Reading a nanobody interface, one mutation at a time

The starting design is a nanobody that sits against a helix and the neighboring strands of its target, a DUF6968 domain-containing protein from Polyangium. All the structures and binding changes described here are computed predictions, not measurements.

Target sequence: MSATMHTQELQWLPPEGGPARTITVTISPPEPQGDMYAAVIDIAGFDEPCTKRIYGADAEQAAELANKTVPALLDLRARGGTLTPTD

Starting nanobody: QVQLVESGGALVQPGGSLRLSCAASGFTIDDYTISWYRQAPGKEREWVAAVIDDDGITSYEDSVKGRFTISRDDARNTVYLQMNSLKPEDTAVYYCARGDLIGWVLKRYWGQGTQVTVSS

Structure prediction before any mutation:
């Protein structure tokens, strides 16, 4: 049974201007997948949806790698715009 | 300490090519998005291109698509921007940057920049 899903809301000011847009980052709890563990990062609200599956040798590693990957995915999709937390 | 150093900027004629380098130290580029920005005289700094990890995910600003290619060399801890079919409007100081999240605020670490001038 999955323990906890982590969700964070952000506000994105696109580099081309316009109103701020809501970005939602969701990281699933790591689950066994074959001989490994997988966590799923879902990022919604940018111009294109972003979903990435992160694998680790155990649940702790999968979670750590997912948390390490989120900033990179956000930076890529933000295209130089501004991201700040809603809360 | 996180450091980024750009090099390779030069004066070139329109239609020419340049390759810029962004050498990183104080971190490994493997887990980060590295981006190129540029700032033309009298203008705001603008995003140009970005690359993430070994999946090869890249993104480009519309005006450089098909002309610029961002790439990375993990062994040298370096990101490159190959610029082909250069135009006078590409004249700018080019900066590379690494993004980081601090309290869910996206903060960017900048290099010092390298000057690219496209002129007859």

Numbering is sequential along each chain and follows no antibody scheme. The binder's first two binding loops, CDR1 and CDR2, lie along the target helix that includes Ala72, Asp75 and Leu76, and CDR2 also reaches target Lys52 on a strand. The third loop, CDR3, spans the helix and the strand holding target Leu83 and Pro85. The binder's framework meets the target loop between them.

The first candidate, I52V, shortens binder Ile52, a CDR2 residue resting on target Ala72 and Leu73. For binding to the target, the mutation is predicted to be unfavorable. Valine touches target Leu76 instead, and binder Gly99 loses its backbone hydrogen bond to target Asp75. The smaller side chain probably covers the helix less well, and the starting design remains the running best.

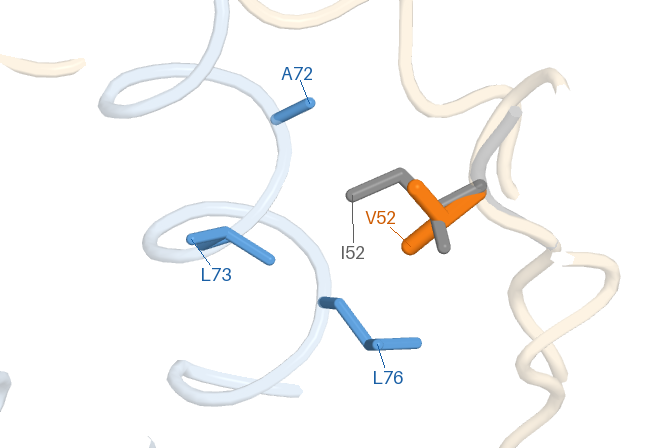
I52V beside target Ala72, Leu73 and Leu76, with the old side chain in gray, the new one in orange and target residues in blue. These views use one predicted model apiece and draw its polar contacts as dashes; some don't hold up in repeat predictions, and the text doesn't count them.

S35E places a glutamate at binder Ser35 in CDR1, which only grazes target Asp75. Once it is made, the binder is expected to grip the target far more loosely than the running best does. No reliable pose emerges, but a longer, negative side chain beside an aspartate could bring both crowding and repulsion.

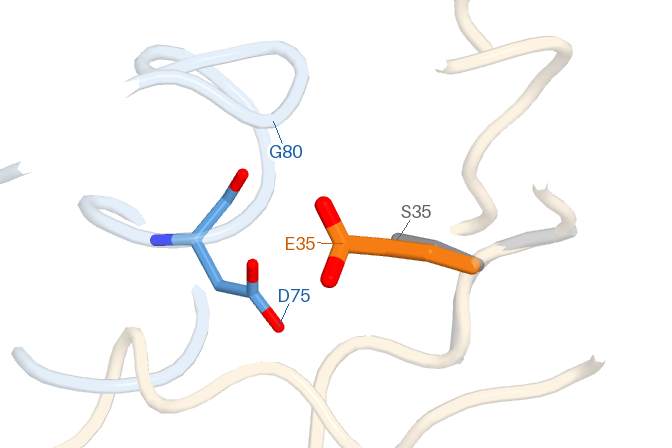
S35E laid onto the earlier design's pose, with target Asp75 and Gly80.

A50L enlarges binder Ala50, a CDR2 residue in faint contact with target Leu76. If we introduce it, the prediction is looser binding. The variant cannot be placed with confidence, so its contacts are unknown. Leucines often pack well together, but there may be too little room here.

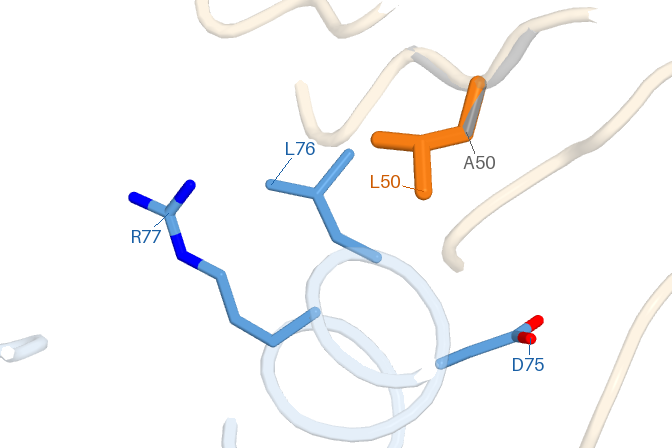
A50L laid onto the earlier design's pose, with target Asp75, Leu76 and Arg77.

In CDR3, V105P replaces binder Val105, which leans on target Pro85. This variant's affinity is estimated to be far lower than that of the running best, and its pose is uncertain. Proline restricts the backbone and may distort the stretch where the next binder residue, Leu106, hydrogen-bonds to the target strand.

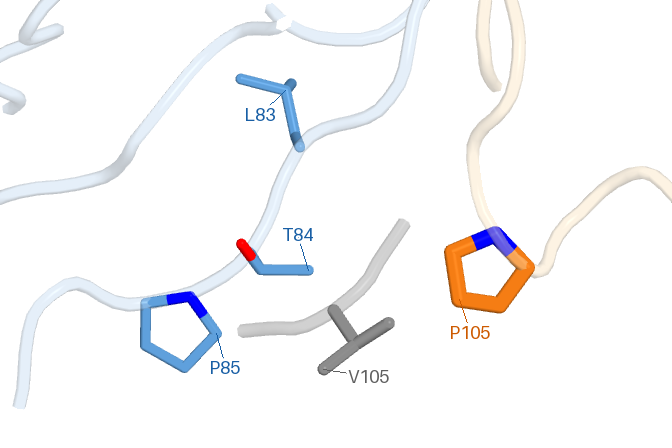
V105P laid onto the earlier design's pose, with target Leu83, Thr84 and Pro85.

W104H changes binder Trp104 in CDR3, which nestles among target Gln8, Leu10, Val25, Val70, Leu74 and Pro85. Applied to this design, it yields a much looser binder in the prediction. There is no dependable pose to inspect, though histidine is presumably too small and polar to fill this mostly hydrophobic pocket between helix and strands.

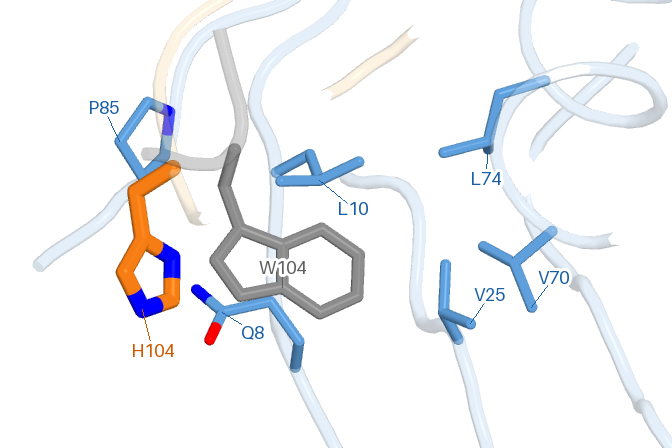
W104H laid onto the earlier design's pose, with target Gln8, Leu10, Val25, Val70, Leu74 and Pro85.

D53P puts proline at binder Asp53 in CDR2, which forms a salt bridge with target Lys52. Carrying it, the binder is improved in predicted binding and becomes the running best. Pro53 rests on target Ala72, while binder Thr33 loses target Leu76 and binder Ile52 loses target Leu73. The new packing, perhaps helped by a stiffer loop, seems to outweigh those losses and the missing salt bridge.

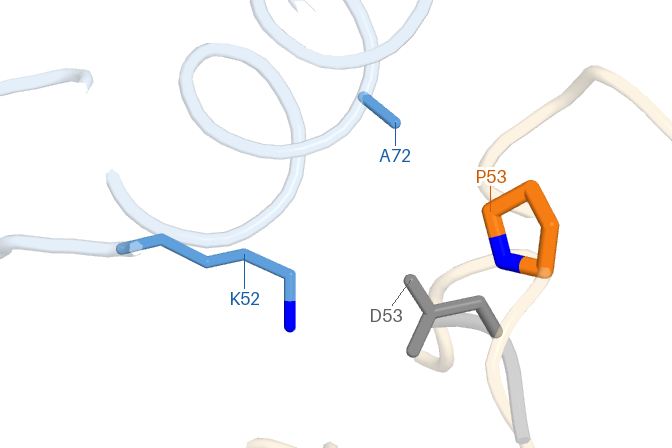
D53P with target Lys52 and Ala72.

S35Q puts a neutral amide at binder Ser35, still just within reach of target Asp75. Its computed effect on binding is strongly unfavorable. Glutamine does hydrogen-bond to that aspartate, so the contacts alone do not explain the result. Since glutamate also fares badly, size is a likelier common cause than charge.

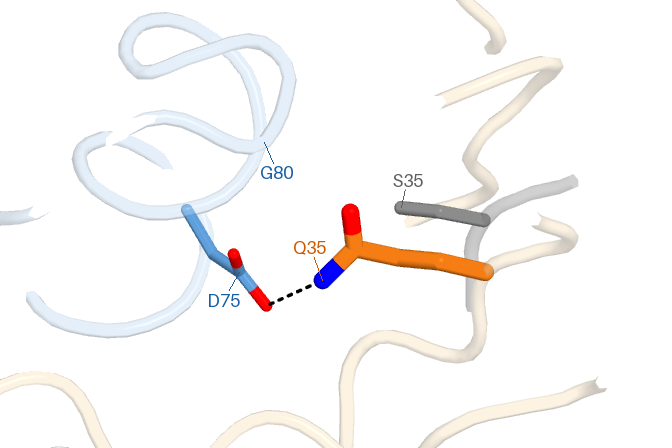
S35Q with target Asp75 and Gly80.

T58P replaces binder Thr58 in CDR2, which brushes target Leu76. With this mutation made, the binder is expected to hold the target about as tightly as the running best does. Proline makes no lasting target contact, and a salt bridge that the running best has between binder Asp54 and target Lys52 disappears. Neither contact seems to matter much, and threonine stays.

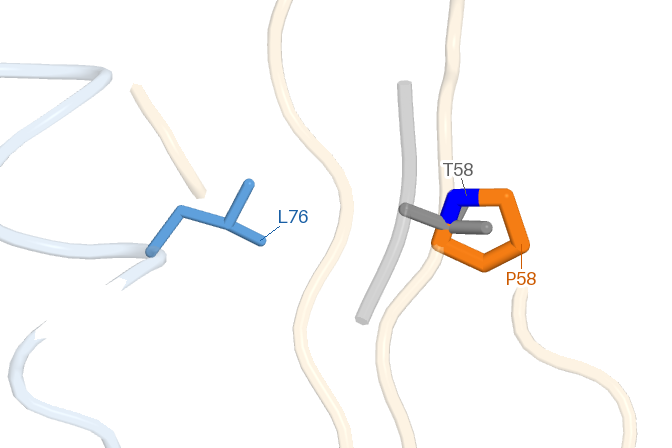
T58P with target Leu76.

I52L swaps binder Ile52, now lying against target Ala72 and Leu76, for its isomer. If we introduce it, we see tighter predicted binding, and I52L/D53P becomes the running best. Leucine keeps both contacts and adds target Leu73. Binder Thr33 regains target Leu76, although binder Asp54 loses its bridge to target Lys52. Branching farther from the backbone probably lets leucine fit the helix better.

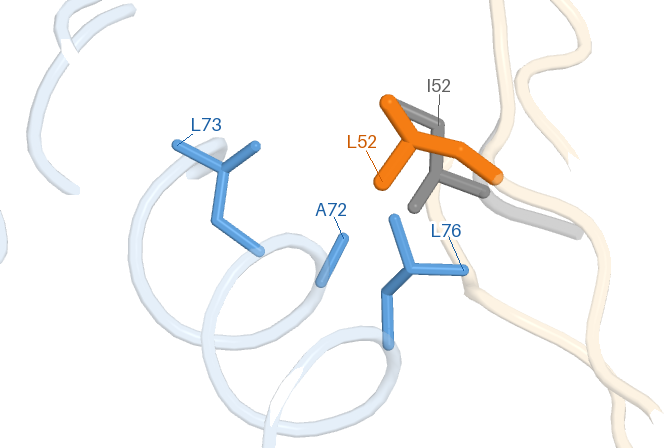
I52L with target Ala72, Leu73 and Leu76.

D54F puts an aromatic ring at binder Asp54 in CDR2, which now has no stable contact with the target. The variant's affinity is estimated to be higher than that of the running best, so I52L/D53P/D54F is carried forward. Phe54 settles against target Thr69, likely extending the buried surface along the helix.

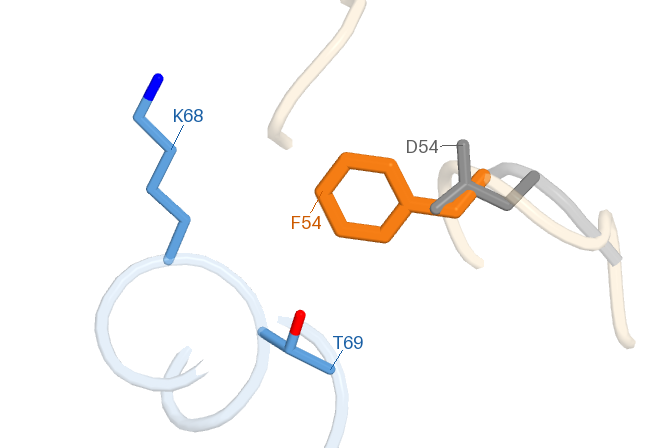
D54F with target Lys68 and Thr69.

L106K alters binder Leu106 in CDR3, which packs against target Asp75 and Leu83 and shares a backbone hydrogen bond with the latter. The mutation yields a far looser binder as modelled, with no trustworthy pose. Lysine could in principle pair with the aspartate, but losing leucine's nonpolar packing and partly burying a charge probably cost more.

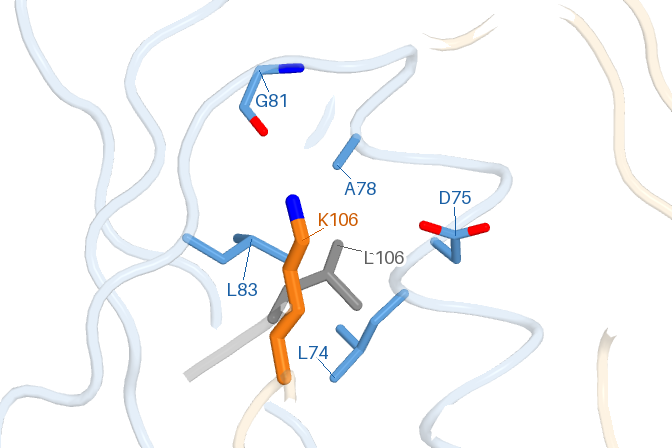
L106K with target Leu74, Asp75, Ala78, Gly81 and Leu83.

I57T makes binder Ile57 smaller and more polar, at a CDR2 position that now only skims target Lys52 and Leu76. Carrying it, the binder is essentially unchanged in predicted binding. Threonine keeps the same light contacts, which suggests the position contributes little. Binder Val105 loses the contact it has with target Thr84 in the running best, and the mutation is not kept.

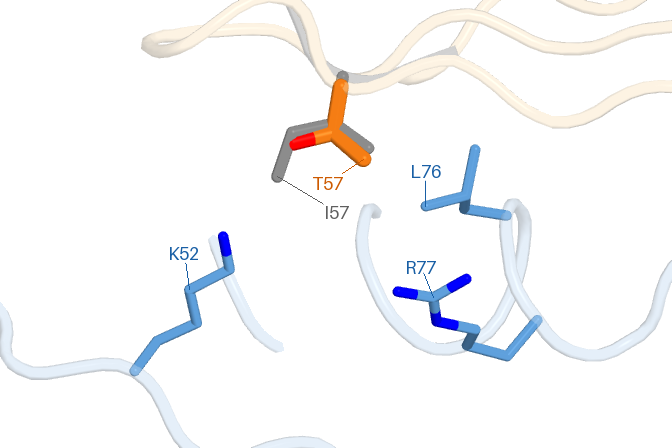
I57T with target Lys52, Leu76 and Arg77.

D55W replaces binder Asp55 in CDR2, a salt-bridge partner of target Lys52. The predicted effect on binding is unfavorable. Tryptophan lies against target Lys52, Ile54 and Thr69, and binder Ile57 gains packing with target Leu76. The added contact apparently does not make up for the lost charge pair.

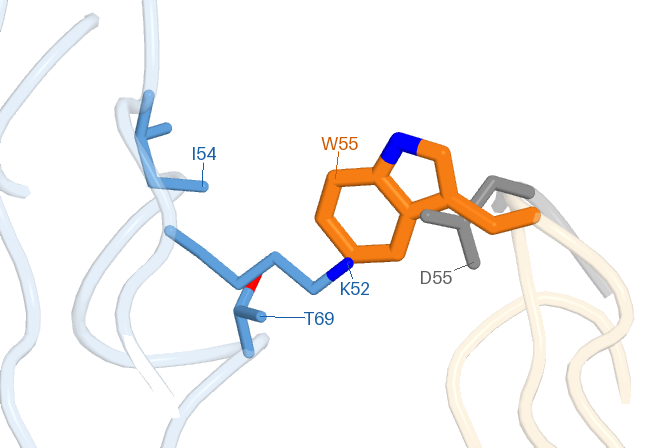
D55W with target Lys52, Ile54 and Thr69.

L52E brings a charge to binder Leu52, which covers target Ala72, Leu73 and Leu76. Once it is made, the binder is predicted to grip about as tightly as the running best does. Glutamate keeps the Leu73 contact and forms a salt bridge with target Arg77, which plausibly offsets the lost packing. Leucine stays in place.

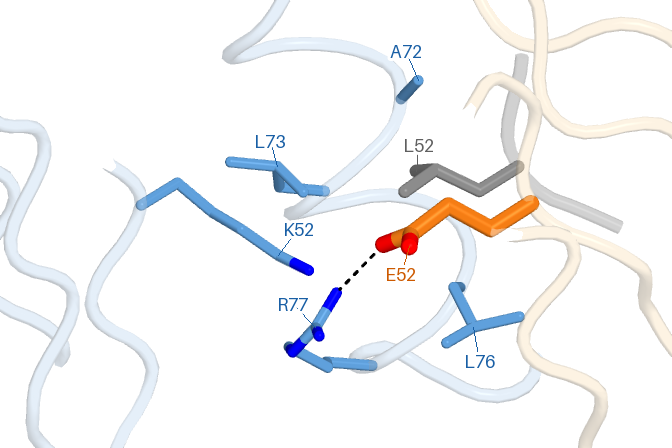
L52E with target Lys52, Ala72, Leu73, Leu76 and Arg77.

G103F adds a large side chain at binder Gly103 in CDR3, which scarcely meets target Pro85. If we introduce it, computed binding holds steady. Phenylalanine makes the same marginal contact, and binder Val105 slips off target Thr84. The ring seems to find nothing to pack against, and glycine is retained.

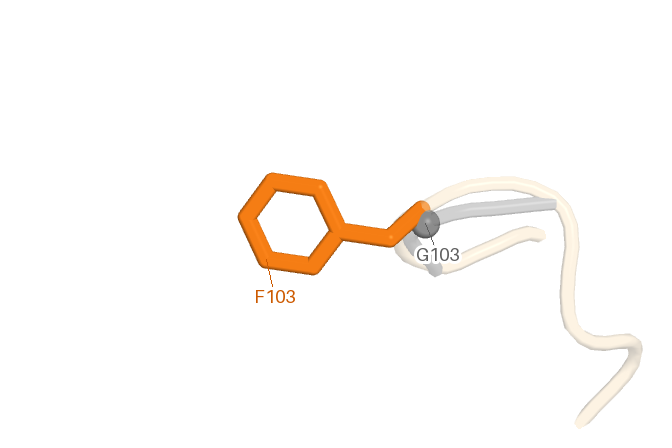
G103F, with no target residue close enough to be drawn.

L52I returns isoleucine to binder position 52, where leucine contacts target Ala72, Leu73 and Leu76. The variant's estimated affinity is lower than that of the running best. Isoleucine keeps only Leu76, while binder Thr33 loses that same residue and binder Val105 loses target Thr84. This supports the idea that branching next to the backbone, as in isoleucine and valine, fits poorly here.

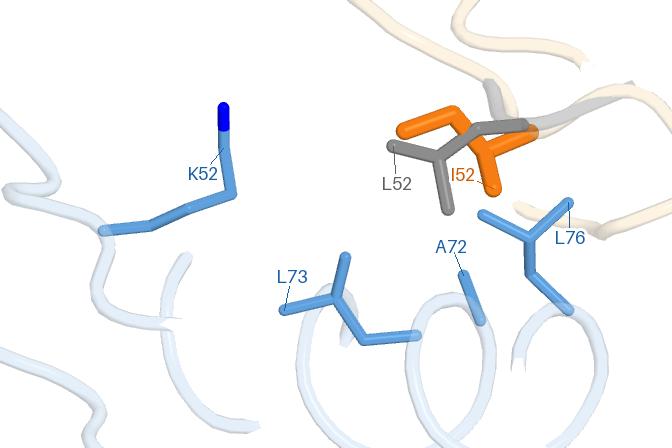
L52I with target Lys52, Ala72, Leu73 and Leu76.

W104D puts aspartate at binder Trp104, now surrounded by target Gln8, Leu10, Val25, Val70 and Pro85. Applied to the running best, it is predicted to yield a far looser binder. Aspartate reaches only Pro85, and binder Val105 again loses target Thr84. As with histidine, a smaller, polar side chain probably leaves the pocket unfilled.

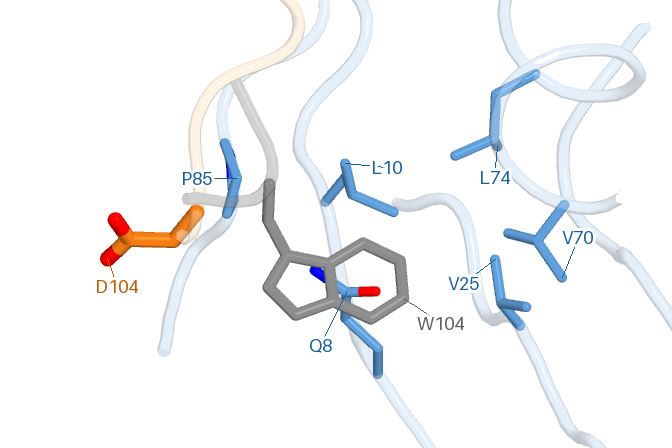
W104D with target Gln8, Leu10, Val25, Val70, Leu74 and Pro85.

S59D changes binder Ser59, a CDR2 residue lying against target Leu76. Carrying it, the binder is about level with the running best in predicted binding. Aspartate exchanges that packing for a salt bridge with target Arg77, and binder Val105 parts from target Thr84. The trade looks even, and serine stays.

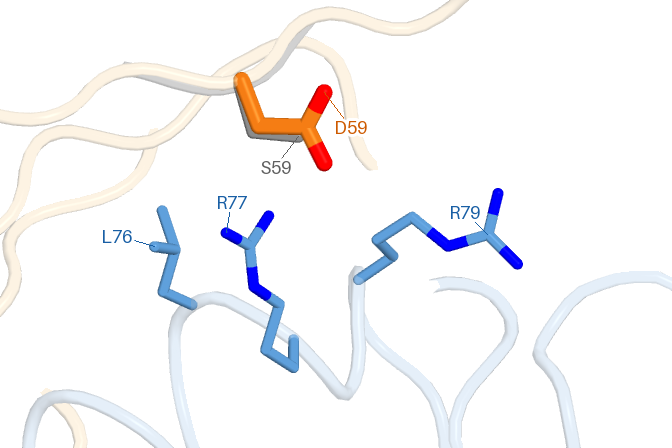
S59D with target Leu76, Arg77 and Arg79.

The best design overall carries I52L/D53P/D54F. It is predicted to bind far better than the starting design, and its interface is modelled with confidence.

Final nanobody: QVQLVESGGALVQPGGSLRLSCAASGFTIDDYTISWYRQAPGKEREWVAAVLPFDGITSYEDSVKGRFTISRDDARNTVYLQMNSLKPEDTAVYYCARGDLIGWVLKRYWGQGTQVTVSS

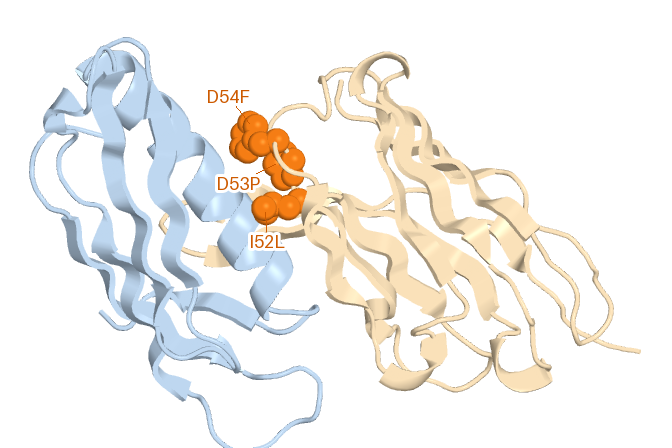
The whole final complex, with the target in pale blue, the binder in pale orange and the I52L/D53P/D54F side chains as orange spheres.

For this target, the predictions favor a binder with hydrophobic anchors in CDR3: a large aromatic at Trp104 to fill the pocket, a nonpolar Leu106 against target Leu83, and valine rather than proline between them. Polar contacts surround these anchors. Binder Arg108 and the Gly99 backbone engage target Asp75, binder Asp31 pairs with target Lys68, and binder Thr33 hydrogen-bonds to the backbone of target Ala72. No candidate varies those four binder residues, or framework Tyr37 and Trp47 against the target loop, so their importance is untested.

In CDR2, the predictions favor close packing along the helix through Leu52, Pro53 and Phe54, with an acidic Asp55 kept for target Lys52. Glutamate serves about as well as leucine at binder position 52, and binder positions 57, 58, 59 and 103 tolerate the mutations tried without gaining from them. The things to avoid in the binder are polar or charged replacements at 104 and 106, larger side chains at 35 and 50, isoleucine or valine at 52, and trading the charge at 55 for bulk.